Scientist: The site on this BspA family leucine-rich repeat surface protein from Mycoplasma yeatsii is mostly loop, mixing aromatic rings, charges and exposed backbone. How does a helical minibinder cover the greasy parts while satisfying the polar ones?

The target is: MGDKFDTSQVTTIERMFRGAESFNQNINTQEKQKADGSKYTAWDVSKVRDVSAMFQNARAFNQDISKWNVTINDTELFKNFNSGANAEFKDQKLPEKIRNSLRTNS

The starting binder is: SLKARYKRILKKLSNEVQAIYSKYGDENEEINLLFFEFFTTRPKIVDYLEDNDLKKAKKYLKKAANVLKKMIAAQ

Colleague: We can take it mutant by mutant, comparing each with the parent, the best design so far. Every structure, and every gain, loss or tie, is a computed estimate rather than a measurement.

Scientist: What about lysine in place of Arg42, on the binder's second helix?

Colleague: The arginine hydrogen-bonds to the backbone of target Arg18. This mutant is predicted to bind worse, and the model finds no reliable placement for it. Lysine keeps the charge, so charge alone seems insufficient here.

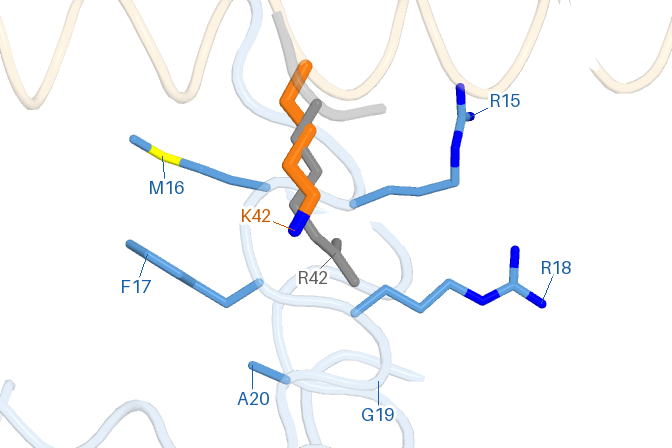
Lysine in place of Arg42 near target Arg15 through Ala20, with the old side chain gray, the new one orange and target residues blue. Dashes in these pictures mark polar contacts in a single prediction; the text counts only contacts that most of the models share.

Scientist: And glutamine in place of Ser22, on the first helix?

Colleague: The serine only grazes target Gln25. The predicted effect is neutral, so the parent stays. Glutamine makes the same faint contact, and although binder Arg42 gains a hydrogen bond to the backbone of target Met16, no benefit follows.

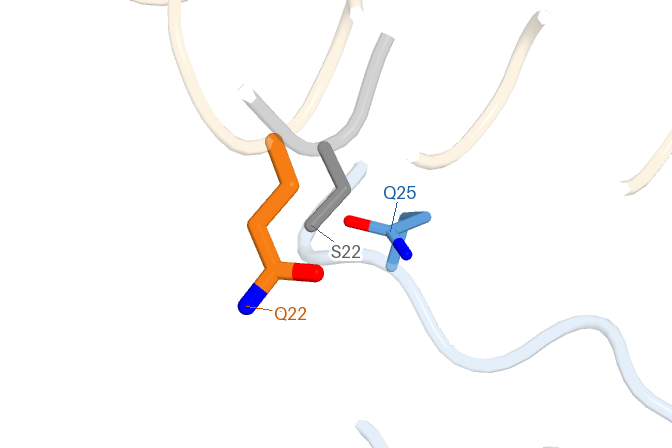
Glutamine in place of Ser22, beside target Gln25.

Scientist: Binder Pro43 rests against target Arg15. What does tyrosine in place of it do?

Colleague: The two are level by the score, and proline stays. Tyrosine leans on the same arginine, so the larger ring apparently adds little.

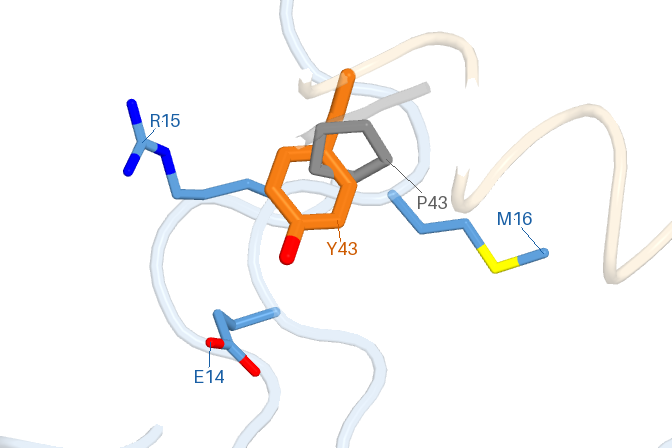
Tyrosine in place of Pro43, with target Glu14, Arg15 and Met16.

Scientist: How does valine in place of Ser14 fare?

Colleague: That first-helix serine has no consistent partner on the target. The mutation is predicted to boost binding and is carried forward. Valine brushes target Ser22 and Phe23, while binder Gln18 and Arg42 gain hydrogen bonds to the backbone of target Ser22 and Met16, respectively. A small hydrophobic group may help seat the helix beside the phenylalanine.

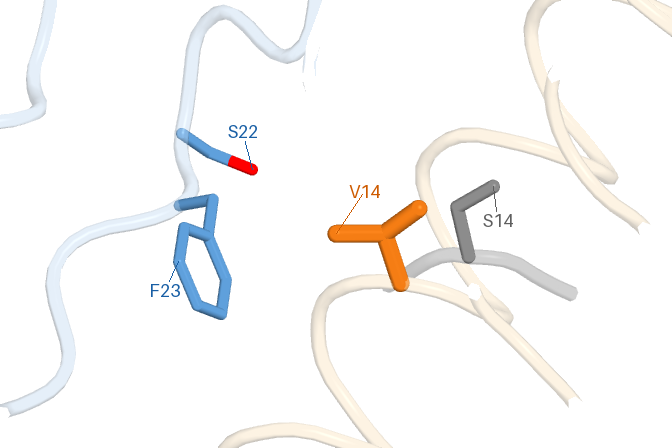
Valine in place of Ser14, near target Ser22 and Phe23.

Scientist: Suppose we combine aspartate in place of Ser22 with isoleucine in place of Leu33.

Colleague: The serine skims target Gln25, and the leucine, on the second helix, lies against target Phe5. Predicted binding is about the same, so neither is kept. Aspartate sits more closely against Gln25 and isoleucine still meets Phe5, which suggests little has changed.

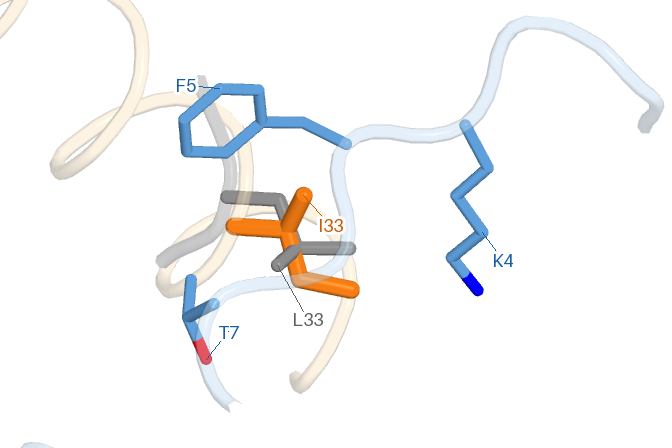
Isoleucine in place of Leu33, with target Lys4, Phe5 and Thr7.

Scientist: What of arginine in place of Asn15, which hydrogen-bonds from the first helix to target Ser22?

Colleague: That mutant is inferior by the score. Arginine loses the bond and hardly reaches the serine. The short amide probably suits the distance to this partner better.

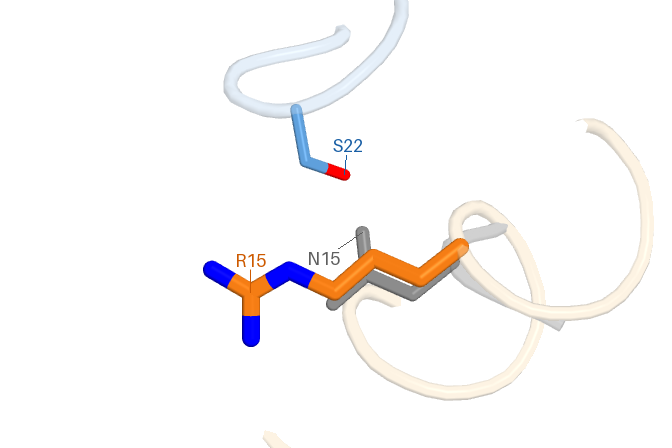
Arginine in place of Asn15, beside target Ser22.

Scientist: And glutamine in place of Asn32, on the second helix?

Colleague: The asparagine lightly touches target Lys32 and Tyr40. The predicted effect is negative. Glutamine gains a hydrogen bond to Tyr40, but binder Glu29 loses its salt bridge to target Lys34. The new bond may not repay that loss.

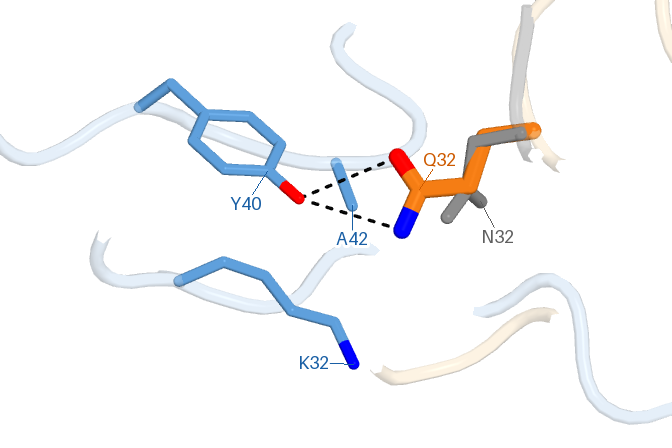
Glutamine in place of Asn32, with target Lys32, Tyr40 and Ala42.

Scientist: What happens with isoleucine in place of both Gln18 and Phe36?

Colleague: Binder Gln18 hydrogen-bonds to target Gln25 and the backbone of Ser22 and Asn24, and lies against Phe23 and Gln25. Binder Phe36 covers target Phe5, Thr7, Val10, Met16 and Trp43. The mutant is less likely to bind, by the model. Ile18 keeps only Phe23, and Ile36 only Met16 and Trp43. Other contacts come and go, including a lost salt bridge from binder Glu50 to target Arg18. Missing hydrogen bonds and reduced coverage could both contribute.

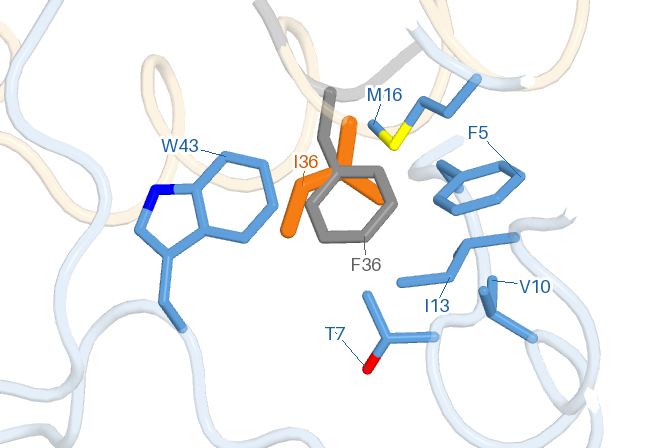
Isoleucine in place of Phe36, with target Phe5, Thr7, Val10, Ile13, Met16 and Trp43.

Scientist: How about lysine in place of Arg42, now in the Val14 parent?

Colleague: Here the arginine hydrogen-bonds to the backbone of target Met16, Arg18 and Gly19, and contacts Ala20. The mutant is predicted to bind far worse, again with no trustworthy pose. Lysine's flexible chain and single amino group may be a poor substitute for a flat guanidinium against this loop.

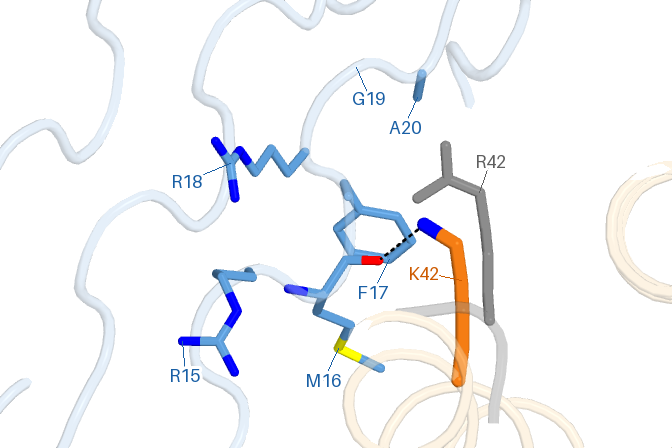
Lysine in place of Arg42, near target Arg15 through Ala20.

Scientist: And histidine in place of Arg42, with those same contacts at stake?

Colleague: It is far superior by the score and becomes the parent. Histidine keeps the Ala20 contact without the backbone bonds. Binder Lys11, Val14 and Asn32 settle against target Ser22, Phe23 and Phe5, respectively, while binder Glu29 loses its salt bridge to target Lys34. The contacts don't fully explain so large a gain. Perhaps a flat group, which lysine lacks, suits the loop, and a shorter one lets the helices sit closer.

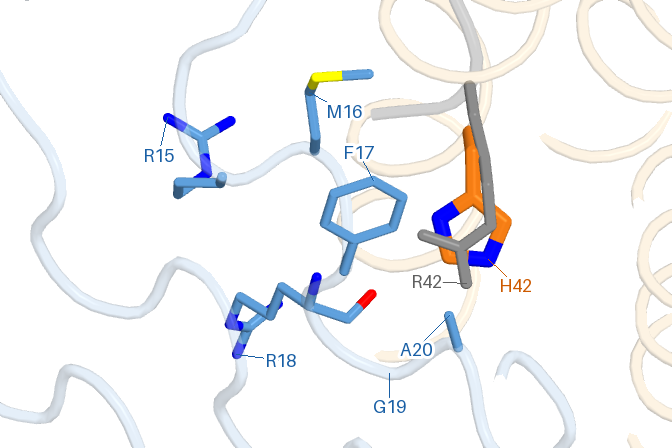
Histidine in place of Arg42, near target Arg15 through Ala20.

Scientist: Binder Gly25, on the first helix, makes no lasting target contact. What does glutamate in place of it do?

Colleague: Predicted binding hardly moves, and glycine stays. The glutamate only brushes target Lys32, apparently too loosely for their opposite charges to help.

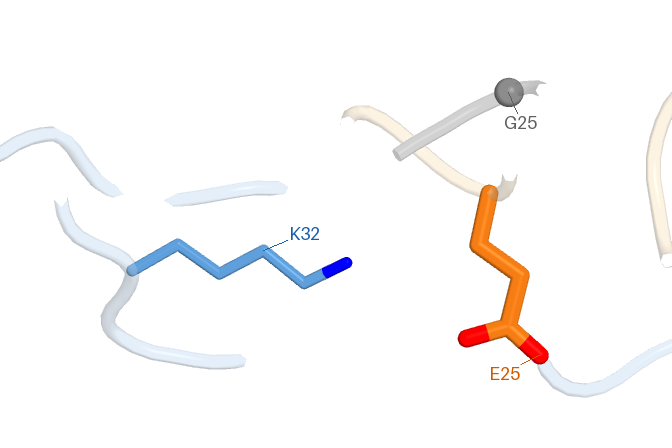
Glutamate in place of Gly25, near target Lys32.

Scientist: What about glutamine in place of Asn32 in this parent?

Colleague: The asparagine now rests on target Phe5. The predicted effect is neutral, and the mutation isn't kept. Glutamine again bonds to target Tyr40, while binder Glu29 gains contacts with target Lys4 and Phe5, and binder Phe35 with target Met16. This time there is no Glu29 salt bridge to lose, which may explain the different result.

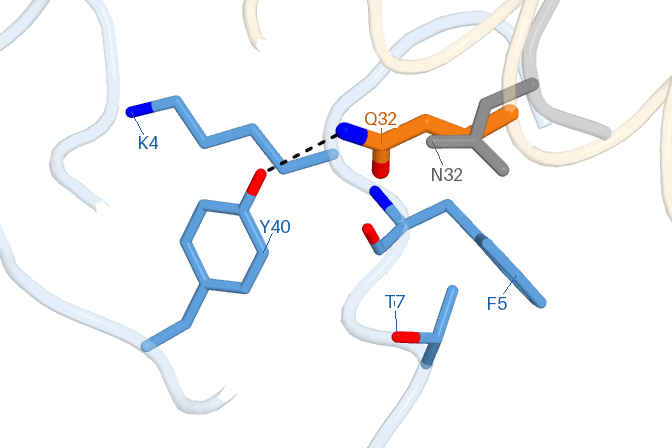
Glutamine in place of Asn32, with target Lys4, Phe5, Thr7 and Tyr40.

Scientist: And glutamate in place of Asp26, at the end of the first helix?

Colleague: The aspartate lies against target Lys32 in a salt bridge, and its backbone hydrogen-bonds to target Tyr40. The mutant ties by the score, so aspartate stays. Glutamate preserves all of that, though binder Asn32 leaves target Phe5. Either acid seems able to reach the lysine.

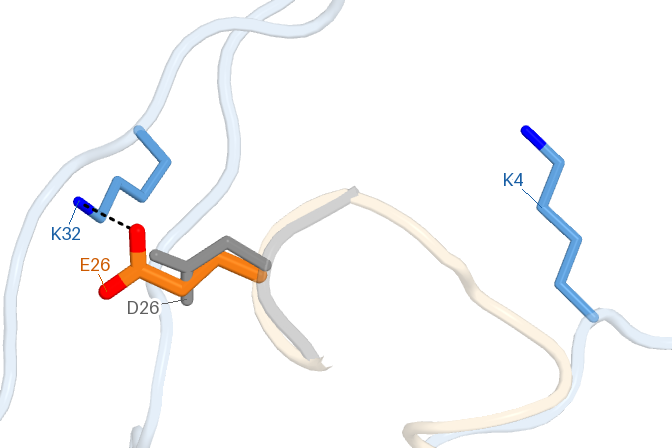
Glutamate in place of Asp26, with target Lys4 and Lys32.

Scientist: Consider threonine in place of Gln18 together with leucine in place of Phe36.

Colleague: The glutamine has the same bonds and packing along target Ser22 through Gln25, and the phenylalanine covers target Phe5, Ile13, Met16 and Trp43. The pair is predicted to diminish binding sharply. Thr18 merely rests on Gln25, Leu36 keeps only Phe5 and Met16, and binder Lys11 and Val14 lose their hold on target Ser22 and Phe23. As with the isoleucines, smaller side chains seem to leave the site underfilled, but the two positions' shares can't be separated.

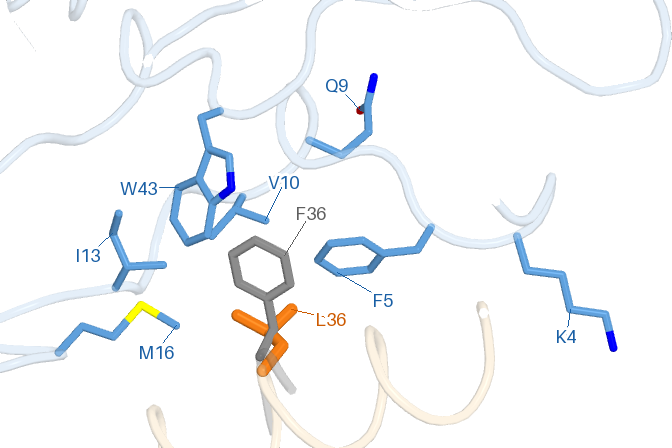
Leucine in place of Phe36, with target Lys4, Phe5, Gln9, Val10, Ile13, Met16 and Trp43.

Scientist: What about histidine in place of Lys11, the first-helix residue lying against target Ser22?

Colleague: It is about as likely to bind, by the model, and lysine stays. Histidine makes only glancing contact with the serine, so that packing probably contributes little.

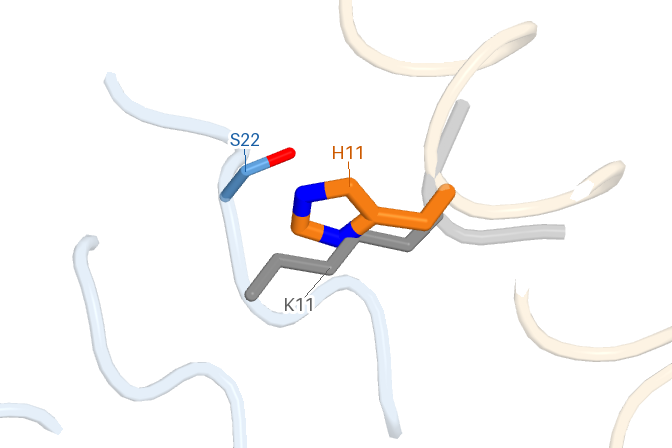
Histidine in place of Lys11, beside target Ser22.

Scientist: And alanine in place of Glu29 with leucine in place of Phe35, both on the second helix?

Colleague: The glutamate sits near target Asp3, a like charge, and the phenylalanine contacts target Phe17, Phe23 and Trp43. This mutant is predicted to bind better, and both mutations are kept. The binder shifts, with Ala29 against target Lys34 and Tyr40, and Leu35 retaining Phe23 and Trp43. Binder Tyr21 and Asp26 gain backbone-mediated hydrogen bonds with target Asn26 and Lys32, respectively. Binder Asn32 trades target Phe5 for a bond to Trp43, and binder Lys11 leaves target Ser22. Relieved repulsion and a closer fit are both plausible, but neither mutation appears alone.

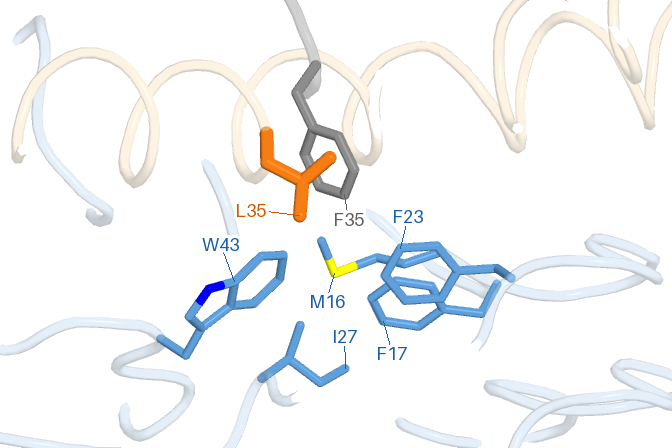
Leucine in place of Phe35, with target Met16, Phe17, Phe23, Ile27 and Trp43.

Scientist: Which design comes out best overall?

Colleague: The one carrying Val14, Ala29, Leu35 and His42. It is predicted to bind far better than the start, with a confidently modelled interface in which His42 also hydrogen-bonds to the backbone of target Met16.

Its sequence is: SLKARYKRILKKLVNEVQAIYSKYGDENAEINLLLFEFFTTHPKIVDYLEDNDLKKAKKYLKKAANVLKKMIAAQ

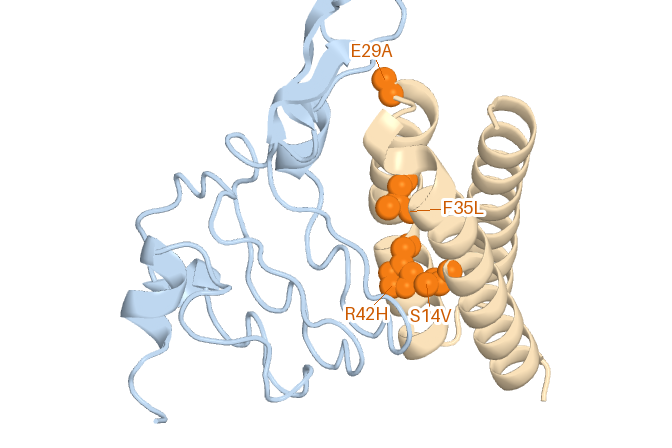
The whole final complex, with the target pale blue, the binder pale orange and side chains that differ from the start as orange spheres.

Scientist: So what does this target want from a binder?

Colleague: The predictions favor hydrophobic cover for target Met16, Phe17, Phe23 and Trp43, supplied by binder Phe36, Phe39, Leu35 and Val14. Beside it, they favor amides at binder positions 15 and 18 to hydrogen-bond with the loop from target Ser22 to Gln25. Against the loop around target Ala20, histidine at binder position 42 is clearly preferred to arginine.

The modelled interface also pairs acids with the target's bases: binder Asp26 with Lys32, Asp47 with Arg15 and Arg18, and Glu50 with Arg18. Only position 26 is varied, and it accepts either acid. A small, uncharged residue at binder position 29 is favored, at least alongside Leu35, while positions 11, 22, 25, 33 and 43 tolerate the mutations tried.

The predictions argue against lysine at binder position 42, arginine at 15, and shrinking Gln18 and Phe36 together. They also suggest judging a new hydrogen bond by what it displaces, since glutamine at 32 gains one in both parents and improves neither.